# Designing an antibody Fv against a small ubiquitin-related modifier

The target was the small ubiquitin-related modifier from Maleae.

Target sequence: MSDPSGINPDETKEQKPTINLKVKINKDGSEVFFRIKPTTKLNKVIDALCTKRSLDRNSLVFIFDGDHINGKKTAAEHHMEDGDEIDVFLLTDGGSVTFKLVMMN

Starting Fv: VH: QVQLKESGPGLVAPSQSLSITCTVSGFFLAFAAMSWIRQPPGKGLEWLGVIDRNGNTNYNSAFLSRLSISKDNSKSQVFLKMNSLQTDDTAIYYCVRVVPHVGLVWGAGTTVTVSS VL: DVLMTQTPLSLPVSLGDQASISCRSSQSLVNNRGDNQLEWYLQKPGQSPQLLIYKASNRASGVPDRFSGSGSGTDFTLKINRVEAEDLGLYYCFQSNEYPRTFGGGTKLEIK

The predicted pose of the binder on its target:
Amino acid sequence: MSDPSGINPDETKEQKPTINLKVKINKDGSEVFFRIKPTTKLNKVIDALCTKRSLDRNSLVFIFDGDHINGKKTAAEHHMEDGDEIDVFLLTDGGSVTFKLVMMN
Amino acid sequence: QVQLKESGPGLVAPSQSLSITCTVSGFFLAFAAMSWIRQPPGKGLEWLGVIDRNGNTNYNSAFLSRLSISKDNSKSQVFLKMNSLQTDDTAIYYCVRVVPHVGLVWGAGTTVTVSS
Amino acid sequence: DVLMTQTPLSLPVSLGDQASISCRSSQSLVNNRGDNQLEWYLQKPGQSPQLLIYKASNRASGVPDRFSGSGSGTDFTLKINRVEAEDLGLYYCFQSNEYPRTFGGGTKLEIK
């Protein structure tokens, strides 16, 4: 019955509504949801995730649609919309080598 | 910087198969959707199909029986295969990245000529 | 399949003229979020297509403000305020609302 493409149209049309972003931590498959304004800089999401999950920001990579997230830019600058997903990967298992293997799957 | 480079056979005989490889860089193919689009000489653009980040495909019904799109994330490569070529399959074939909520980013294209 | 009808097929202009290109779809391109899934592309001679307008009216990065898109539902227009030599080429509208994705037939913008 659930339809992920069925984002609430009344909240997103023609106004500056909040958007709901799913942050998927690929190590354990866990998901954290953030409701933010499109004008919110993504460092806020990154910092909130790291605090909530007791994660070291320097050990993580944040990916949206195949590109690194720039935390100094907003969700709107990344063209993020309601229901979009962010992927989070750990670098602590060998740095760039482990990162490449994860990205190549 | 995003790069999409198609490599194909150039000249193919009728009834044979076409294989084109698109090598990508500047983004992570594993998390992106890719499409193939062609343009016959002097004609408009024809959408062939798409492969999503999980490997699921959707094809233009006009080509469904003879078209295959696949990828190898470890090689950053996307593949187009088309069987039973005829002369009207002569076209420039474009590898295309699909950017959600925005639009298409096109490779340079590779020309395939189907002729005896 | 969503049929995309572009008019005119050929649009001869003088440099500095305003140009207007129409695109009509056989069904609404508004998605369930209220966005028109309609894009405009320019293919300059010898080049790959490049994005001009997305969601009917948003200019892509680097596109000059003399380009504007308008319309909603099934009727869309691309306008070029003062045509420059670099604007010449083939223009295509494209719908991304339904599979299969479909293009309009194209409009050739050329010098009189």
């Amino acid at each position: 019955m659930s339809d992920p493409s069925g984002i609430n149209p009344d909240e997103t049309k023609e106004q500056k509504p909040t958007i709901n972003l799913k942050v998927k931590i690929n190590k354990d498959g866990s998901e954290v949801f953030f409701r933010i304004k499109p004008t919110t800089k993504l460092n806020k999401v990154i910092d909130a995730l790291c605090t909530k999950r007791s994660l070291d920001r320097n050990s993580l990579v944040f990916i949206f649609d195949g590109d690194h997230i720039n935390g100094k830019k907003t969700a709107a600058e990344h063209h993020m919309e309601d229901g979009d997903e962010i992927d989070v990967f750990l670098l602590t298992d060998g740095g760039s080598v482990t990162f490449k293997l994860v990205m190549m799957n | 910087q995003v790069q999409l480079k198609e490599s194909g056979p150039g000249l193919v005989a009728p009834s044979q198969s076409l294989s084109i490889t698109c090598t990508v860089s500047g983004f992570f193919l594993a998390f992106a959707a890719m499409s193939w689009i062609r343009q016959p000489p002097g004609k408009g653009l024809e959408w062939l199909g798409v492969i999503d980040r999980n490997g699921n495909t959707n094809y233009n019904s006009a080509f469904l029986s003879r078209l295959s799109i696949s990828k190898d994330n470890s090689k950053s490569q996307v593949f187009l295969k088309m069987n039973s070529l005829q002369t009207d399959d002569t076209a420039i074939y474009y590898c295309v990245r699909v950017v959600p909520h925005v639009g298409l980013v096109w490779g340079a294209g590779t020309t395939v000529t189907v002729s005896s | 399949d969503v049929l995309m009808t572009q008019t005119p097929l050929s649009l001869p202009v003088s440099l500095g003229d305003q140009a207007s290109i129409s695109c009509r779809s056989s069904q609404s391109l508004v998605n369930n979020r209220g966005d028109n899934q309609l894009e405009w592309y320019l293919q300059k001679p010898g080049q790959s297509p490049q994005l001009l307008i997305y969601k009917a009216s948003n200019r892509a990065s680097g596109v000059p403000d003399r380009f504007s898109g308008s319309g909603s539902g099934t009727d869309f227009t691309l306008k070029i305020n003062r045509v420059e030599a670099e604007d010449l080429g083939l223009y295509y509208c494209f719908q991304s609302n339904e599979y299969p994705r479909t293009f309009g037939g194209g409009t050739k913008l050329e010098i009189k």

All structures and shifts in binding described here came from computation, not from experiment.

## 1. L:D35→R

Next to the starting design, the first incumbent, the L:D35→R variant was predicted to bind worse. (H: and L: mark the heavy and light chains, target residues have no prefix, and each chain is numbered sequentially.) In CDR-L1, L:D35 had sat near the similarly charged E81, and arginine formed a salt bridge there instead. That seemingly favorable exchange did not explain the loss.

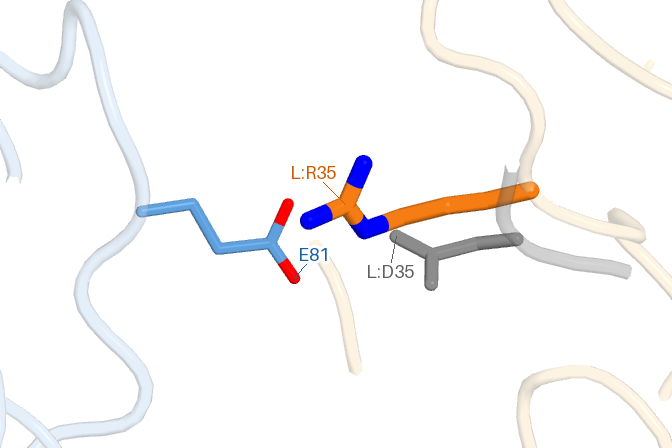
L:D35→R beside E81, with the old side chain in gray, the new one in orange and the target in blue. These views use one predicted model apiece and draw its polar contacts as dashes; some don't hold up in repeat predictions, and the text doesn't count them.

## 2. H:H101→N + L:R33→G + L:K55→R

This variant was expected to bind far less tightly than the incumbent. H:H101 in CDR-H3 had hydrogen-bonded to E81 and D84, while L:R33 in CDR-L1 and L:K55 in CDR-L2 had formed salt bridges with E81. No reliable pose emerged, perhaps because these partners of E81 all changed at once.

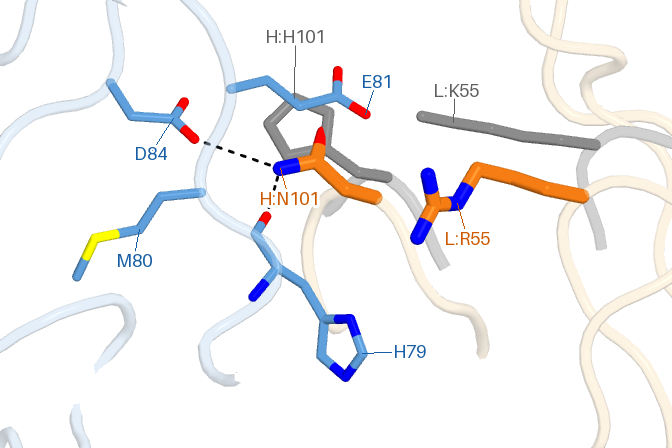
H:H101→N and L:K55→R near the target's H79, E81 and D84.

## 3. H:A33→S

The predicted affinity conferred by H:A33→S exceeded that of the starting design, making this variant the incumbent. Serine added a hydroxyl in CDR-H1, but neither residue touched the target consistently, so the contacts left the gain unexplained.

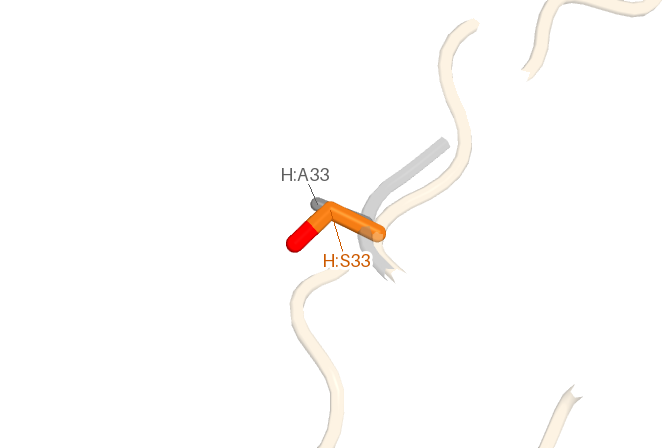
H:A33→S, with no target residue near enough to draw.

## 4. H:G26→A + H:F27→H + H:V98→I

With these replacements, the binder's computed affinity fell sharply. In CDR-H1, H:F27 had only grazed G66 and D67, whereas histidine rested against G66 and hydrogen-bonded to D67 and the D65 backbone. H:A26 and H:I98, like their predecessors, merely brushed D67 and D65, respectively. The added bonds gave no clue to the drop.

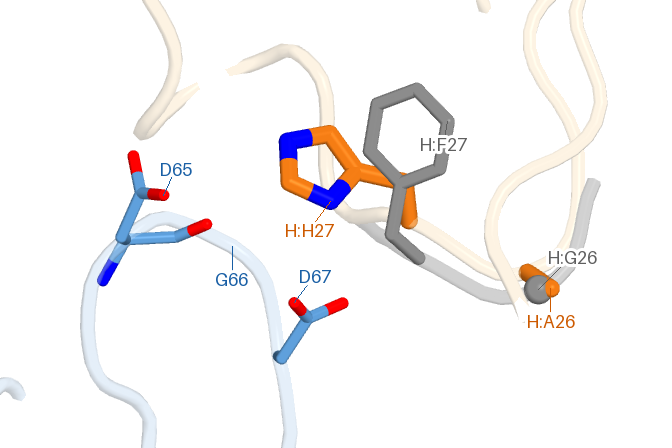
H:F27→H and H:G26→A alongside D65, G66 and D67.

## 5. H:F28→Y + H:F31→Y + H:H101→Y

In the predictions, this variant looked like a far worse binder than the incumbent and could not be placed with confidence. In CDR-H1, H:F28 had lain against I63, G66 and H68, and H:F31 against I63, D87 and F89. Added hydroxyls may have suited that partly hydrophobic surface poorly, though losing H:H101 could also have been responsible.

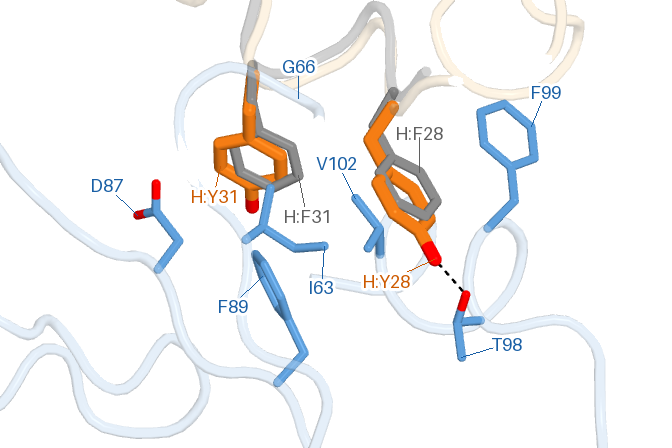
H:F28→Y and H:F31→Y among target residues including I63, G66, D87 and F89.

## 6. H:R97→M + L:N32→I + L:G34→D

Compared with the incumbent, this variant was modelled as binding far worse, with an uncertain pose. H:R97 in CDR-H3 had formed salt bridges with D65 and D67 and a hydrogen bond to the D65 backbone. Methionine's neutral side chain could supply none of these, a plausible cause. Neither light-chain position had been in steady contact.

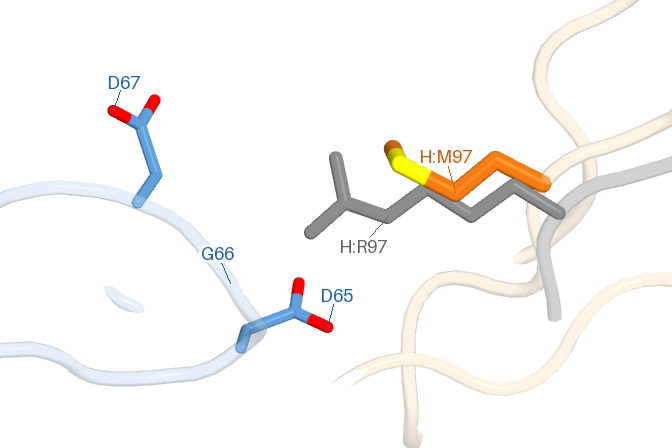
H:R97→M next to D65, G66 and D67.

## 7. L:N97→L

The L:N97→L variant was expected to bind about as well as the incumbent, which stayed. This CDR-L3 position made no lasting contact with either a polar or a hydrophobic side chain, which probably explained the tie.

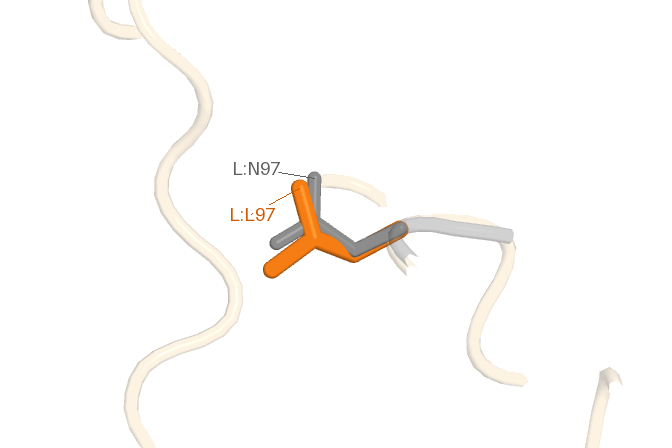
L:N97→L, with no target residue within drawing range.

## 8. H:H101→N

The predicted affinity conferred by H:H101→N alone trailed the incumbent's by a wide margin. Histidine had both pressed against and hydrogen-bonded to E81 and D84. Asparagine still touched E81, bonded to D84 and reached the backbone of the target's H79, but lost the E81 bond and the packing on D84. The ring apparently fitted between these acids better than a small amide did.

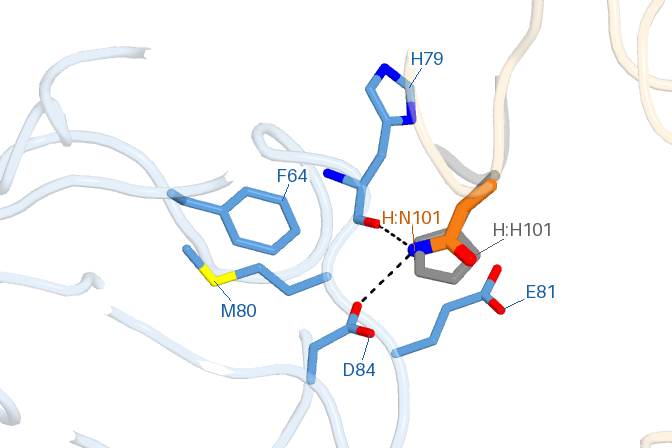
H:H101→N surrounded by the target's F64, H79, E81 and D84.

## 9. H:R53→Y + H:R97→E + L:G34→S

When the binder carried these replacements, its computed affinity dropped steeply, and no dependable pose remained. H:R53 in CDR-H2 had formed a salt bridge with D87, while L:G34 had lacked a steady partner. Tyrosine removed one positive charge and H:E97 reversed another, probably repelling D65 and D67.

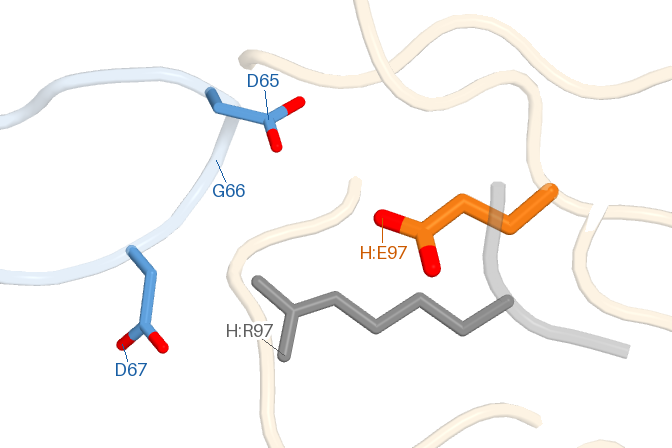
H:R97→E shown with D65, G66 and D67.

## 10. H:F28→S + H:R97→G + L:G34→S

As modelled, this variant looked like a much poorer binder than the incumbent, and its placement was unresolved. It gave up both the H:F28 ring that had covered I63 and the H:R97 charge that had paired with D65 and D67. Either loss could have mattered, but they were not separated.

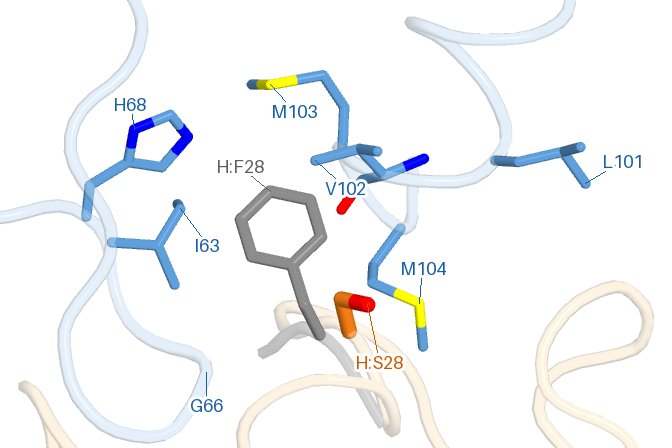
H:F28→S, overlaid on the earlier design's pose, near the target's I63, G66, H68 and M103.

## 11. H:V98→H + H:P100→H + L:R33→W

Next to the incumbent, this variant was predicted to bind about equally well and was not kept. In CDR-H3, H:P100 had rested on D65. Histidine there also reached F64, hydrogen-bonded to D84 and made a backbone hydrogen bond with D65, while H:H98 stayed as peripheral as valine had been.

L:W33, however, lost arginine's E81 salt bridge and its bond to the D82 backbone. The pose shifted, H:F31 gained a backbone bond with G66, and H:R97 lost its D65 salt bridge. Gains and losses may have cancelled.

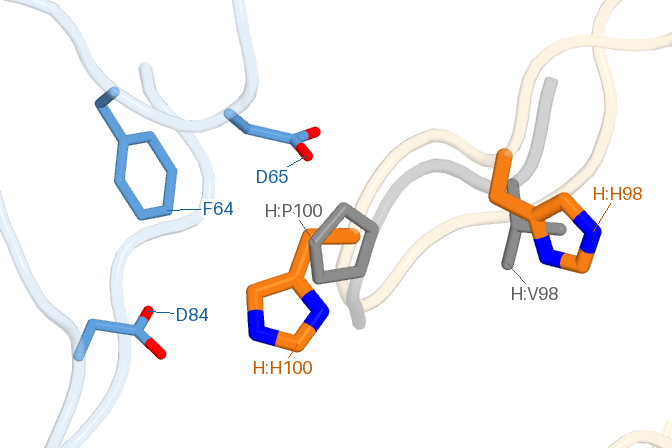
H:P100→H and H:V98→H beside F64, D65 and D84.

## 12. H:F31→R + H:A32→H + H:H101→K

This variant was expected to bind much more weakly than the incumbent and yielded no trustworthy pose. Flexible, charged side chains replaced the packed rings of H:F31 and H:H101, and histidine added bulk where H:A32 had skimmed D65. Even on this acidic surface, positive charge seemed no substitute for fit.

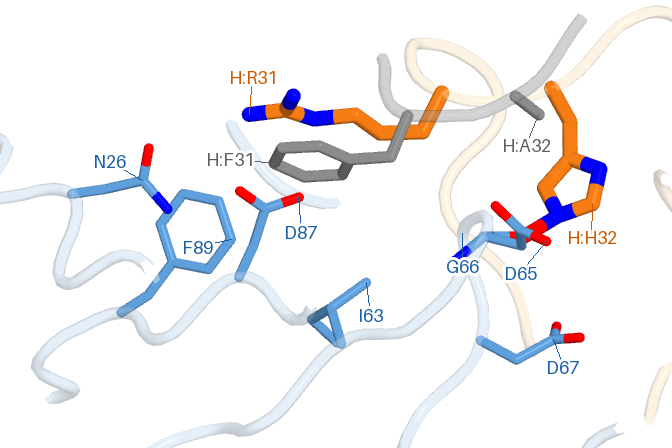
H:F31→R and H:A32→H near I63, D65, D87 and F89.

## 13. L:N32→S

The computed affinity conferred by L:N32→S roughly equalled that of the incumbent, which remained in place. Neither small polar residue engaged the target steadily from this CDR-L1 position.

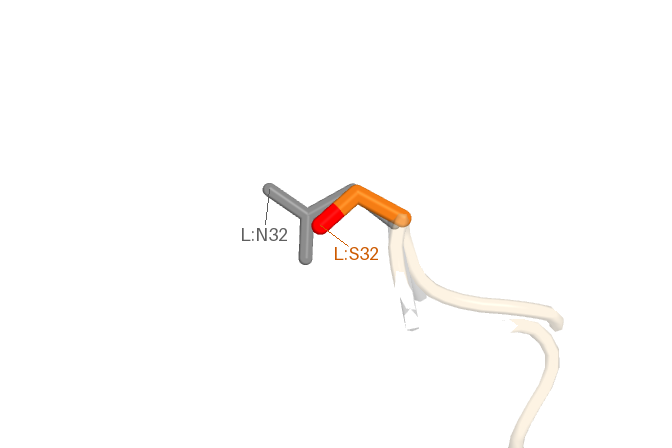
L:N32→S, with no target residue close enough to show.

## 14. H:F31→I

With H:F31→I, predicted affinity fell a long way, and the pose became uncertain. Isoleucine was still hydrophobic, but it replaced the flat ring that had lain against I63, D87 and F89 with a shorter, branched group. This lone replacement suggested that size or aromatic shape mattered here.

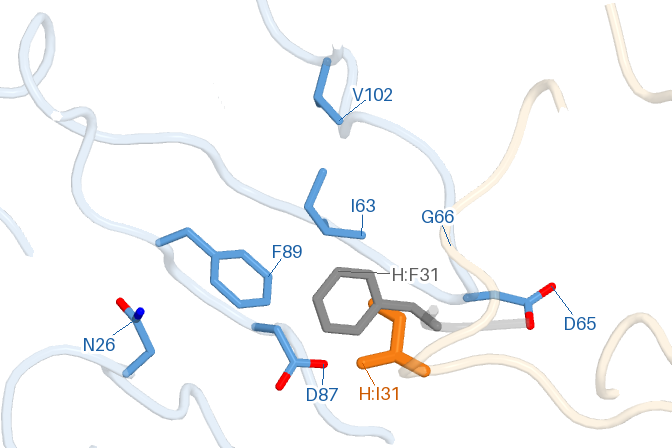
H:F31→I amid I63, D87, F89 and V102.

## 15. H:V99→I + H:P100→K + L:N32→S

In the predictions, this variant looked like a far better binder, and it became the incumbent. H:K100 kept proline's contact with D65 and added a backbone hydrogen bond to it, plus a salt bridge with D84. H:F31 gained a backbone bond with G66, while H:R97 lost its D65 salt bridge.

H:I99 only brushed D65, as valine had, and L:N32→S, still without steady contact, had been neutral alone. Lysine, offering a charge and the backbone NH that proline lacks, was the likeliest contributor, though it was never isolated.

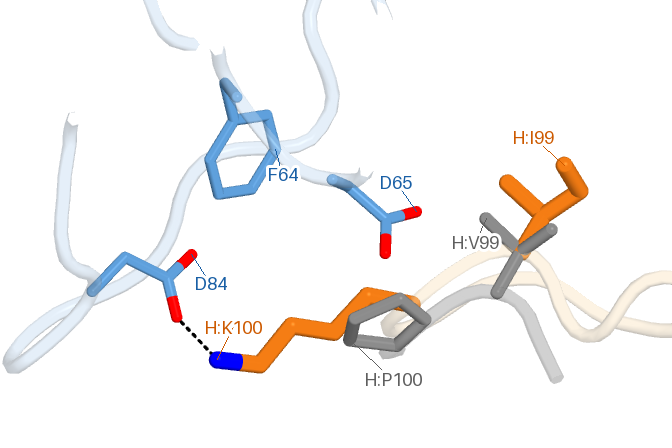
H:P100→K and H:V99→I alongside F64, D65 and D84.

## 16. H:K100→R

Against the new incumbent, the H:K100→R variant was predicted to bind about equally well, so lysine stayed. Arginine preserved the D65 contacts and the D84 salt bridge and also leaned on F64. Either long, positive side chain appeared to serve.

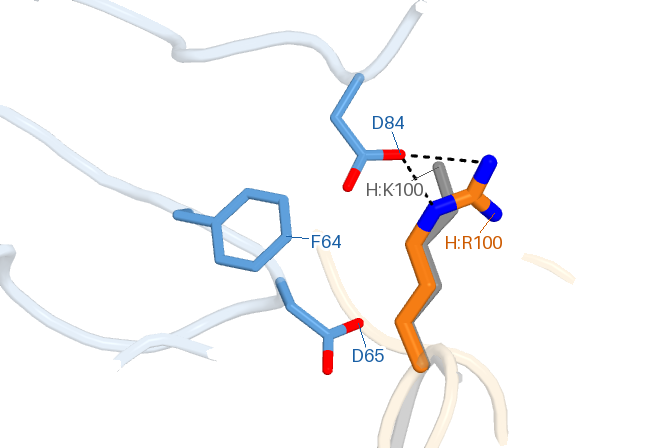
H:K100→R next to F64, D65 and D84.

## 17. H:V98→E + H:K100→P + H:H101→N

This variant was expected to bind far less tightly than the incumbent, with no clear pose. It removed the lysine paired with D84, introduced an acid where H:V98 had grazed D65, and repeated H:H101→N. That last replacement had been very costly alone and might have sufficed.

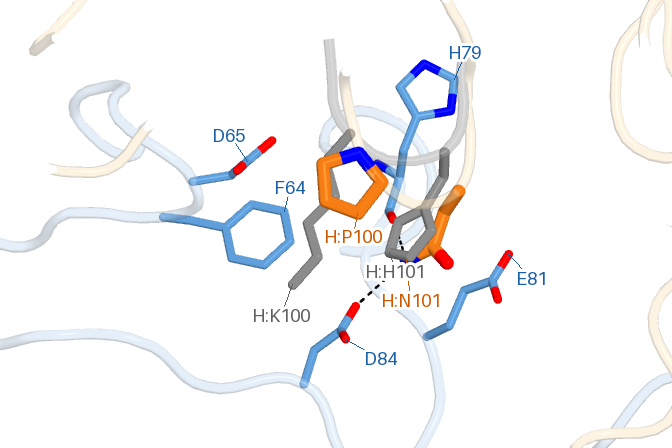
H:H101→N and H:K100→P near D65, E81 and D84.

## 18. L:Y54→W

The modelled affinity conferred by L:Y54→W about matched the incumbent's, and the replacement was not kept. This framework tyrosine had scarcely reached the target's H79. The larger tryptophan settled against it without evident benefit.

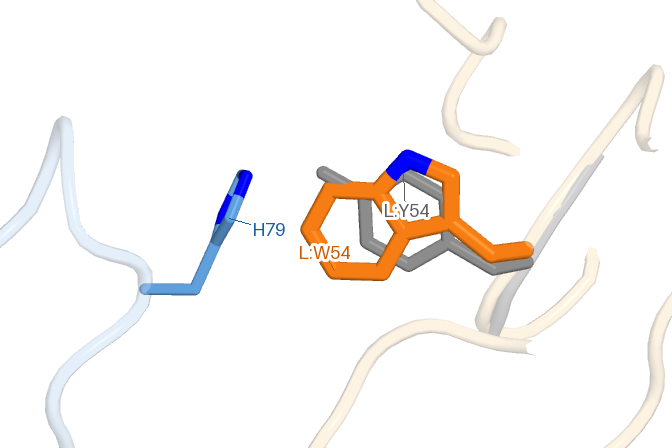
L:Y54→W beside the target's H79.

## The final design and what the target favored

The best design carried H:A33→S + H:V99→I + H:P100→K + L:N32→S. It was predicted to bind far better than the start, with a confidently modelled interface.

Final Fv: VH: QVQLKESGPGLVAPSQSLSITCTVSGFFLAFASMSWIRQPPGKGLEWLGVIDRNGNTNYNSAFLSRLSISKDNSKSQVFLKMNSLQTDDTAIYYCVRVIKHVGLVWGAGTTVTVSS VL: DVLMTQTPLSLPVSLGDQASISCRSSQSLVNSRGDNQLEWYLQKPGQSPQLLIYKASNRASGVPDRFSGSGSGTDFTLKINRVEAEDLGLYYCFQSNEYPRTFGGGTKLEIK

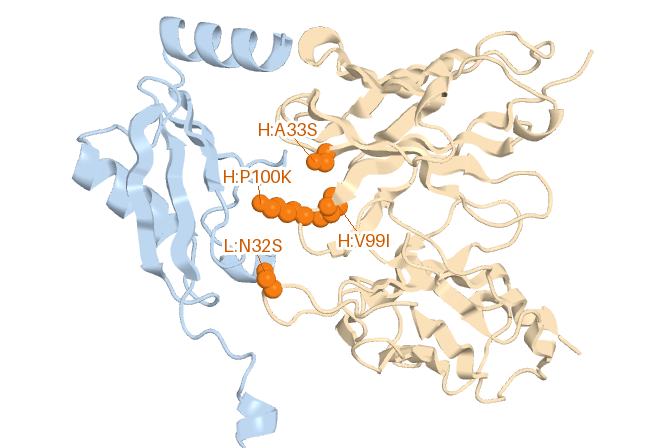
The final complex, with the target in pale blue, the binder in pale orange and side chains that differ from the start as orange spheres.

The predictions favored phenylalanines at H:F28 and H:F31, covering the surface around I63 while their backbones bonded to G66. The evidence was clearest for H:F31, where even isoleucine fared badly.

Around the target's acids, they favored well-placed positive charges: H:R97 by D65 and D67, and lysine or arginine at heavy-chain position 100 by D84. H:R53 paired with D87, and L:R33 and L:K55 with E81, though none of these, nor H:R97, was changed alone. Between E81 and D84, histidine was preferred, with H:H101 providing both packing and hydrogen bonds.

The predictions argued against replacing H:F28, H:F31, H:R97 or H:H101, since every variant that did so fared far worse. They also cautioned against judging by contacts alone: a new salt bridge to E81 accompanied a loss, extra packing on the target's H79 changed little, and a serine with no steady contact helped.